# Side chains at the interface of a minibinder and a Streptomyces immunity protein

The target was Immunity protein 50 of a polymorphic toxin system, from Streptomyces.

Target sequence: MSVALVEDISDDTYVLDLLTITLTPALPWLGHQVRCEMDGHLKETVDLTLVTCHVIMKFGPVKMLDRWYRLPDLLARMGASMPRDLNPPAGPWKQAWILQLPEAVPVAEHQIRVRARTGDGKNFFALDIPMNFNRRFHPSRANGGGGSRMFQSPRCRVP

Starting minibinder: VDLDLSPKEKLALKNMKEAVYAEYAKEGTGKSPQQIFAEEMRKLFKFFGISDKDYDEFMELFNSL

Here is the predicted structure of the unmutated complex.
Amino acid sequence: MSVALVEDISDDTYVLDLLTITLTPALPWLGHQVRCEMDGHLKETVDLTLVTCHVIMKFGPVKMLDRWYRLPDLLARMGASMPRDLNPPAGPWKQAWILQLPEAVPVAEHQIRVRARTGDGKNFFALDIPMNFNRRFHPSRANGGGGSRMFQSPRCRVP
Amino acid sequence: VDLDLSPKEKLALKNMKEAVYAEYAKEGTGKSPQQIFAEEMRKLFKFFGISDKDYDEFMELFNSL
């Protein structure tokens, strides 16, 4: 199975032509930080302060979250700040964030989809994020206790 | 949180519940699977800023299955 935790689901009409997304570590730990580097090409100048993100999270048939966030608010929730260049011009664009992951995600398949839009309503980028994080047997989720050696959670996935 | 589920969707959620609880039961943590799930789901809801009301409503439905 592919170990890519983030998949670009944008099409060729989107303002960001995303070349790569790199996570460090590649399989992040719950309750810890992950470095996310996006590398791509902007088709036009974007005012990042006006970007909004539509976040949908599903647990089986239940849509747990269907909410719009302003980019600064979403980043802050994940422990990150806005980039220094708030108005990157058309052309090459590289951006890295240090993101705080949730302390726990139930042992089941969760799916998160993020669709970002520019201030004038154009599609900016879209990502699909399966929530398959490194899960040590209770240490990083609850306390950091050291007994568990199972880092791979059982998954309740059908596809 | 959208809790307007068809009978087929409720059955799917019940099957997920049973599978998740079976996995938690294998962990031997001293907590019931129900307690573990509730604690983890509350942390996840809090992380995404989902209200306590939505959490309570989801857990009420989930526990009823």

Every structure and outcome here was predicted by computer, and none was measured.

## Helix 1 and the loop after helix 2

Let's begin with Leu13Phe + Tyr24Thr. The binder's Leu13 sat against target Phe59, Pro61 and Val62, while its Tyr24 lay on target Val107 and hydrogen-bonded to that residue's backbone. My guess from the prediction was that the pair greatly weakened binding. Phe13 kept the same partners, but Thr24 lost the hydrogen bond and hardly reached Val107. I suspected the shortened side chain, though either substitution could have contributed.

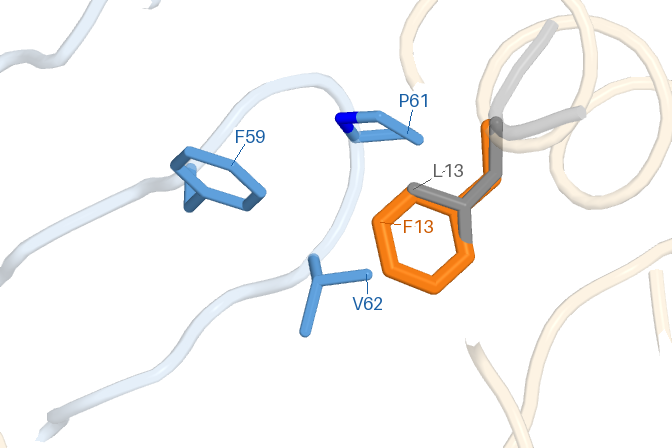
Leu13Phe, with the old side chain gray, the new one orange, and target Phe59, Pro61 and Val62 blue. These views use one predicted model apiece and draw its polar contacts as dashes; the text counts only contacts that most of the models share.

Next came Glu9Leu + Glu27Asn, both in helix 1. Glu9 rested on target Pro61, and Glu27 grazed target His138. My read was a probable loss in predicted affinity. Leu9 still met Pro61, and Asn27 had no lasting partner. The contacts explained little, although removing negative charge may have mattered.

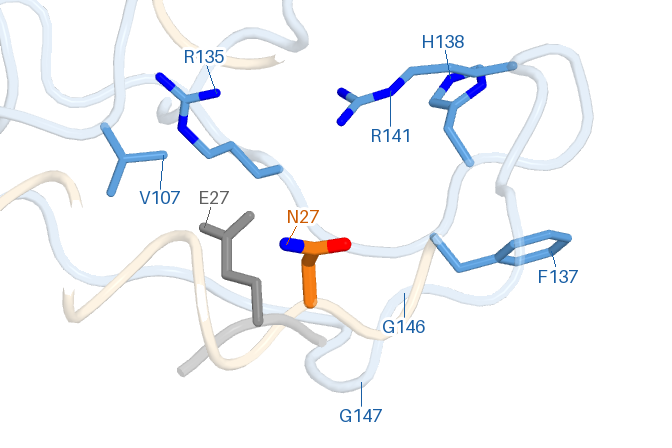
Glu27Asn, shown with target Arg135, His138 and Arg141.

In Glu23Asp + Ile50Val, the original glutamate brushed target Val107, and the loop's isoleucine leaned on target Leu65. These substitutions were expected to lower affinity. Asp23 remained marginal, Val50 only skimmed target Leu65 and Arg67, and the binder's Tyr24 lost its hydrogen bond, which was one plausible cause.

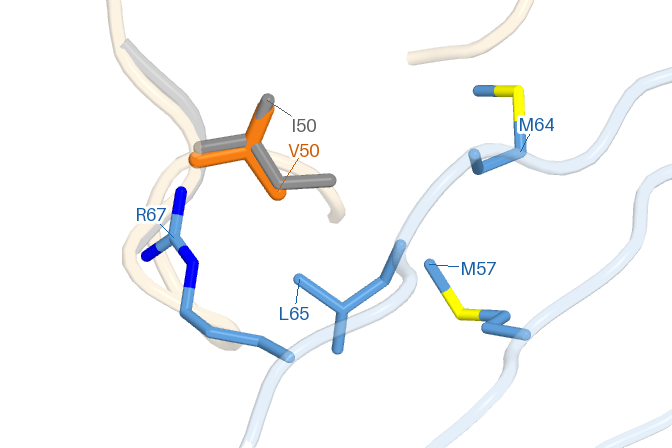
Ile50Val, shown with target Met64, Leu65 and Arg67.

## Around target Phe59 and Pro102 to Ala108

Now consider Leu44Phe, in helix 2, where the leucine touched target Met57 and Pro102. Swapped into the best design so far, still the starting one, it hardly altered predicted binding. The ring kept Met57 and traded Pro102 for target Val105 and Pro106, apparently an even exchange of nonpolar surface.

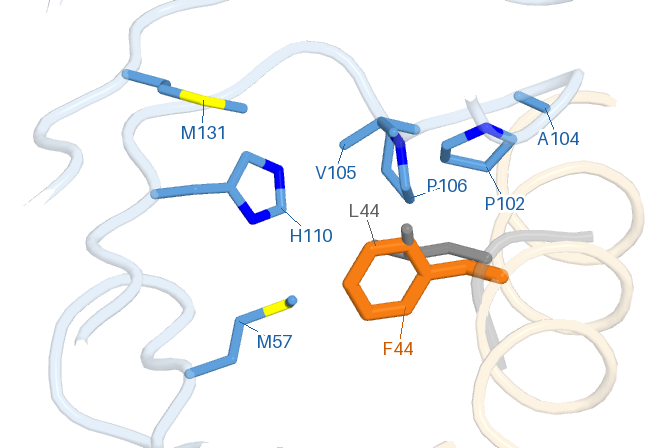
Leu44Phe, shown with target Met57, Pro102, Val105 and Pro106.

Val20Phe + Glu27Trp put aromatic rings into helix 1. Val20 had only just reached target Val107 and Ala108, as Glu27 had target His138. Going by the model, my guess was weaker binding. Both rings met Val107, with Phe20 also on target Phe59 and Trp27 on target Phe137. However, binder Phe48 and Gly49 lost backbone hydrogen bonds to target Tyr69 and Arg67, respectively. Perhaps bulk on one side disturbed the fit on the other.

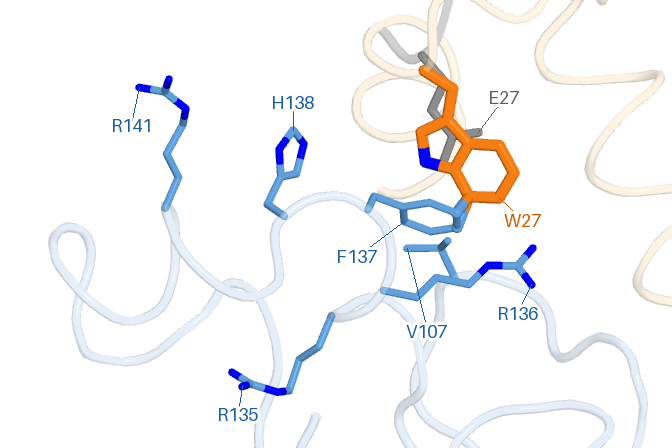
Glu27Trp, shown with target Val107, Phe137 and His138.

The next design carried Leu13Thr + Glu40Met. Leu13 covered target Phe59, Pro61 and Val62; Glu40 lay against target Ala104 and Pro106 and formed a salt bridge with target Arg135. I read this as a large loss in predicted affinity. Thr13 retained only Val62, Met40 kept nonpolar contacts without the salt bridge, and binder Phe37 came off Phe59. Lost burial, lost charge pairing or both could have been responsible.

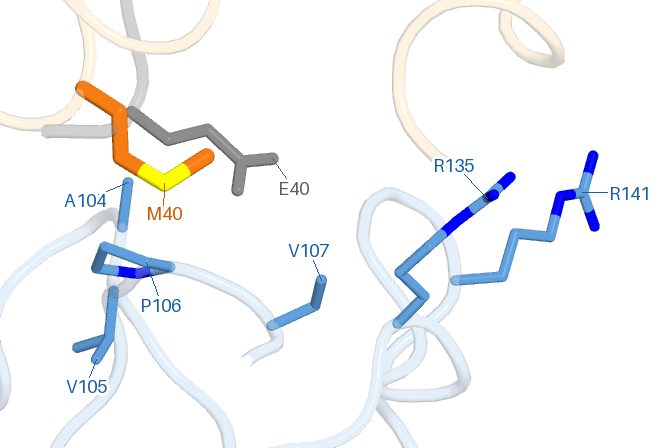
Glu40Met, shown with target Ala104, Val105, Pro106 and Arg135.

What about Val20Ile + Ile50Leu? Val20 sat at the fringe of target Val107 and Ala108, and Ile50 against target Leu65. The pair was expected to raise affinity, and it became the best design so far. Ile20 settled onto target Phe59, Val107 and Ala108, whereas Leu50 made only glancing contacts. The extra carbon at position 20 probably filled a hydrophobic gap, but neither substitution was tested alone.

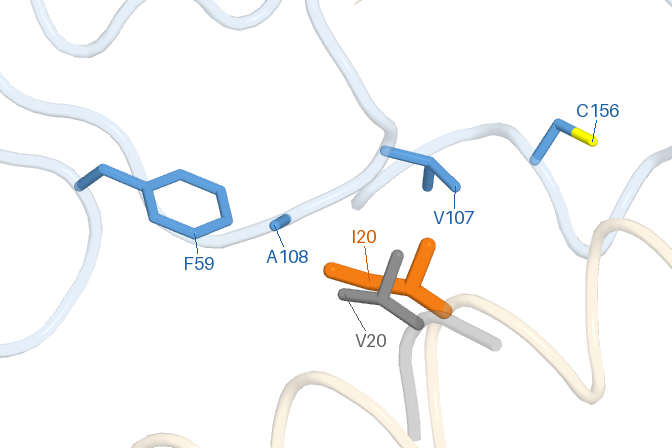
Val20Ile, shown with target Phe59, Val107 and Ala108.

## Helices 2 and 3

On that background came Glu40Asp + Leu44Phe. Glu40 contacted target Ala104, Pro106 and Arg135, and Leu44 met target Pro102. Swapped in, the pair left modelled binding about the same and was set aside. Asp40 kept the salt bridge but lost Pro106, while Phe44 reached target Met57, Val105, Pro106 and His110. Gains and losses may have cancelled.

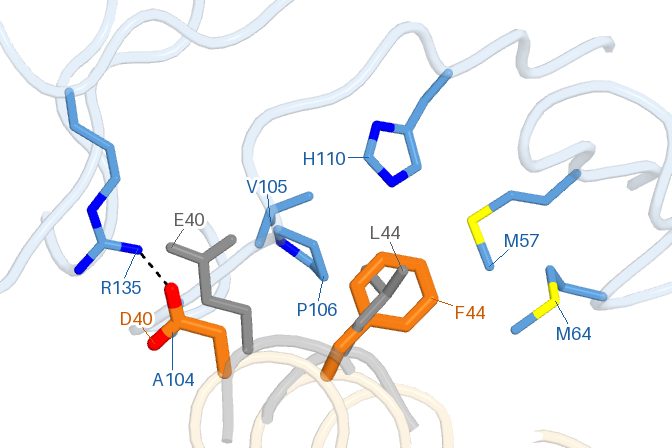
Glu40Asp + Leu44Phe, shown with target Met57, Ala104, Pro106, His110 and Arg135.

Phe48Trp + Phe58Val enlarged one aromatic side chain and removed another. Phe48 touched target Met57 and Leu65; Phe58, in helix 3, spanned target Phe59, Val62 and Met64. My guess, on the computed result, was that binding weakened. Trp48 added target Val55 and made backbone hydrogen bonds to target Arg67 and Tyr69, but Val58 held only Met64. The valine may have left a hollow, or the tryptophan may have crowded helix 2, where several neighbours lost contacts.

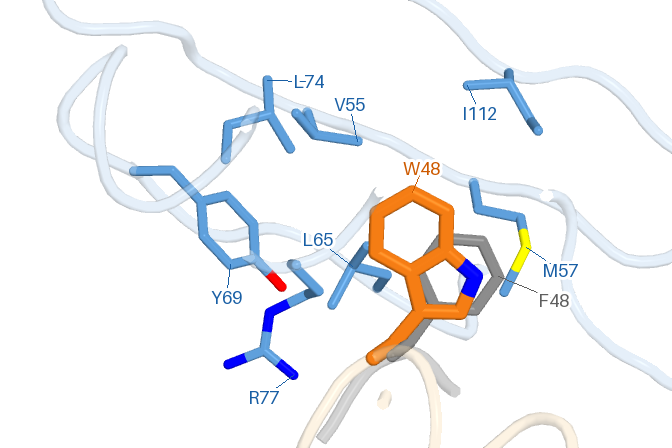
Phe48Trp, shown with target Val55, Met57, Leu65 and Tyr69.

Phe48Leu then replaced only the ring facing target Met57 and Leu65. My read was a probable gain in predicted affinity, and this substitution was carried forward. Leu48 kept just Met57, so added contact was not the explanation. Possibly a smaller side chain let the helix sit more comfortably.

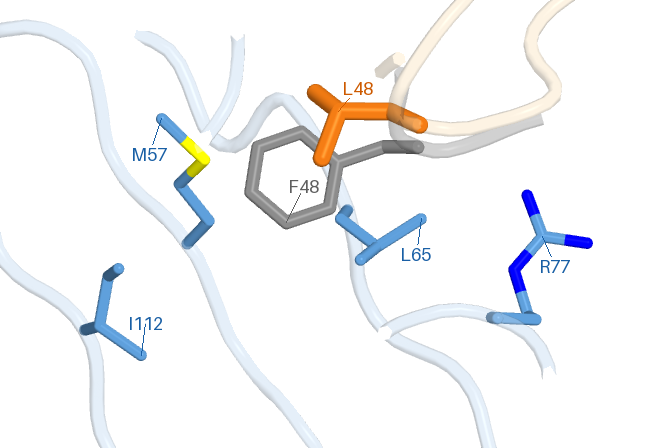
Phe48Leu, shown with target Met57, Leu65, Arg77 and Ile112.

## Along the face of helix 1

Glu23Ile changed a residue that scarcely reached target Val107. It was expected to leave affinity essentially intact, and was not kept. Ile23 did lie against Val107, but binder Ile20 and Tyr24 already covered that residue, so there was perhaps little left to bury.

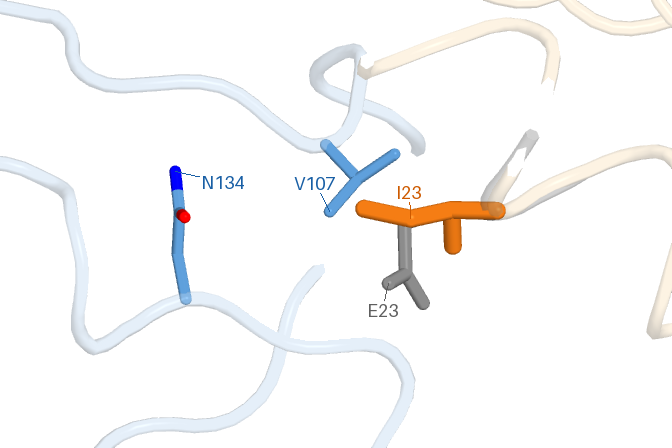
Glu23Ile, shown with target Val107 and Asn134.

Take Leu13Ser + Glu27Tyr next. Leu13 still occupied the target's Phe59, Pro61 and Val62 patch, and Glu27 now brushed target Arg141. Placed in the best design so far, the pair severely impaired predicted binding. Ser13 held only Pro61, and Tyr27 found no stable partner. The binder shifted, losing the backbone hydrogen bond between its Asp2 and target Lys63. I inferred that a small polar residue could not anchor this hydrophobic patch, although Leu13 was never changed alone.

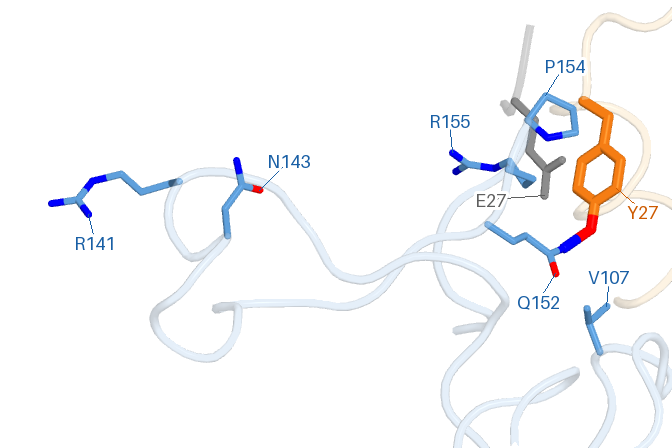
Glu27Tyr, shown with target Val107, Arg141 and Asn143.

## Helix 2 against target Gln100 to Val105

In Thr29Ser + Phe47Tyr, the loop threonine had no regular partner, while Phe47 nestled against target Met78, Leu101 and Pro102. My guess from the model was unchanged binding, and the pair was dropped. Ser29 stayed clear of the target. Tyr47 hydrogen-bonded to the backbone of target Gln100 but lost Met78, plausibly a balanced trade.

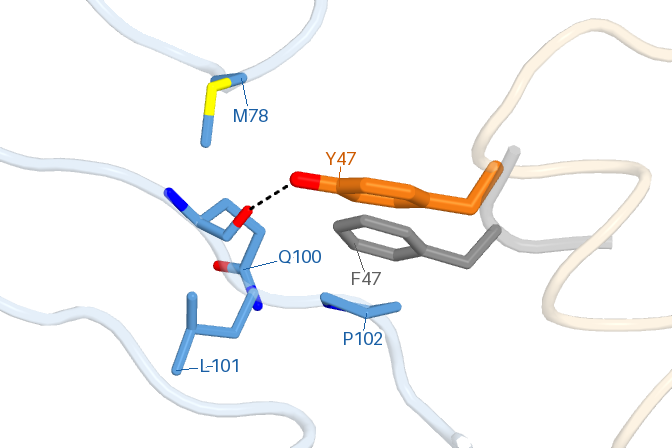
Phe47Tyr, shown with target Met78, Gln100, Leu101 and Pro102.

Leu44Thr put a small polar residue where leucine now touched target Met57 and Val105. I read the prediction as probably no real difference, so leucine stayed. Thr44 exchanged those contacts for a hydrogen bond to the backbone of target Ala104. With phenylalanine also tolerated, this position seemed permissive.

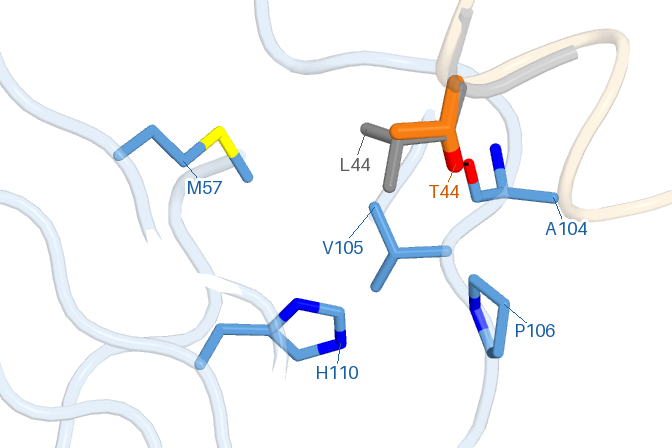
Leu44Thr, shown with target Met57, Ala104 and Val105.

Then came Lys43Val + Asp54Glu. Lys43 lay against target Ala104, and Asp54, in helix 3, made no persistent contact. Together they were expected to raise affinity, and both were kept. Val43 touched target Glu103 as well as Ala104, while Glu54 remained off the interface. That pointed to the valine's compact fit, although glutamate also favours helices more than aspartate does.

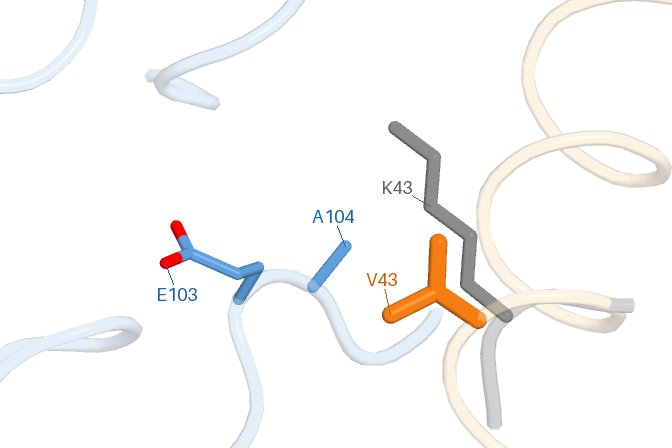
Lys43Val, shown with target Glu103 and Ala104.

Ala25Glu + Phe47Tyr changed a helix 1 alanine with no consistent partner, along with the ring on target Met78, Leu101 and Pro102. Swapped into the best design so far, they did not appreciably alter computed binding and were left out. Glu25 engaged nothing steadily, and Tyr47 again gave up Met78 for the hydrogen bond to target Gln100. That bond may merely have repaid the cost of taking a hydroxyl out of water.

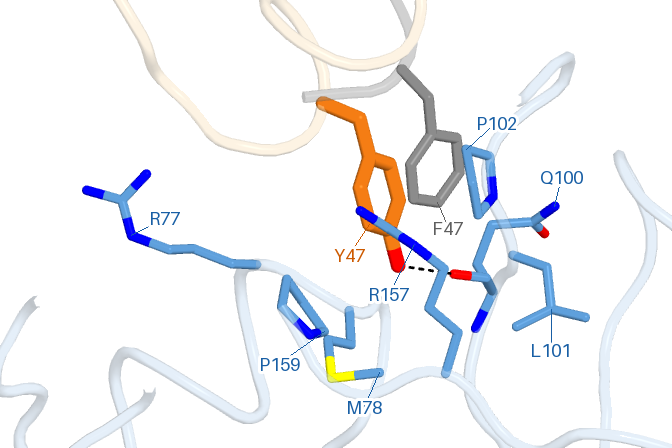
Phe47Tyr, shown with target Arg77, Met78, Gln100, Leu101 and Pro102.

## The whole interface

The best design overall carried Val20Ile + Lys43Val + Phe48Leu + Ile50Leu + Asp54Glu. It was predicted to bind far better than the start, with a confidently modelled interface.

Final sequence: VDLDLSPKEKLALKNMKEAIYAEYAKEGTGKSPQQIFAEEMRVLFKFLGLSDKEYDEFMELFNSL

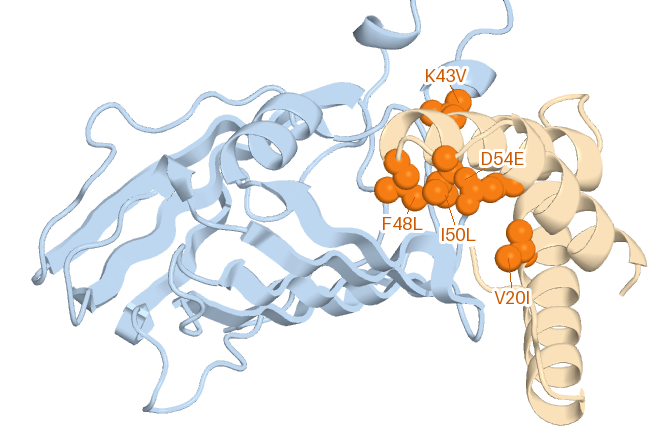
The final complex, with the target pale blue, the binder pale orange, and side chains that differ from the start as orange spheres.

So what did this target want? The predictions favoured hydrophobic cover around target Phe59, supplied by binder Leu13, Met16, Ile20, Phe37, Met41, Phe58 and Phe62. They also favoured keeping binder Tyr24, long enough to hydrogen-bond to the backbone of target Val107, and an acidic residue at binder position 40.

Along the binder's helix 2, they preferred leucine to phenylalanine at 48, the only gain traced to a single substitution. Valine at 43, like isoleucine at 20 in helix 1, belonged to a favoured pair. Position 47 accepted phenylalanine or tyrosine, and 44 tolerated both larger and more polar side chains.

The designs they disfavoured replaced binder Leu13 or Glu27, shrank Tyr24 or Phe58, shortened residues 23 and 50 together, or put phenylalanine at 20 or tryptophan at 48. All those warnings came from paired substitutions, so individual blame stayed uncertain. On the whole, the predictions favoured medium-sized aliphatic side chains that fitted this surface over added bulk or extra contacts for their own sake.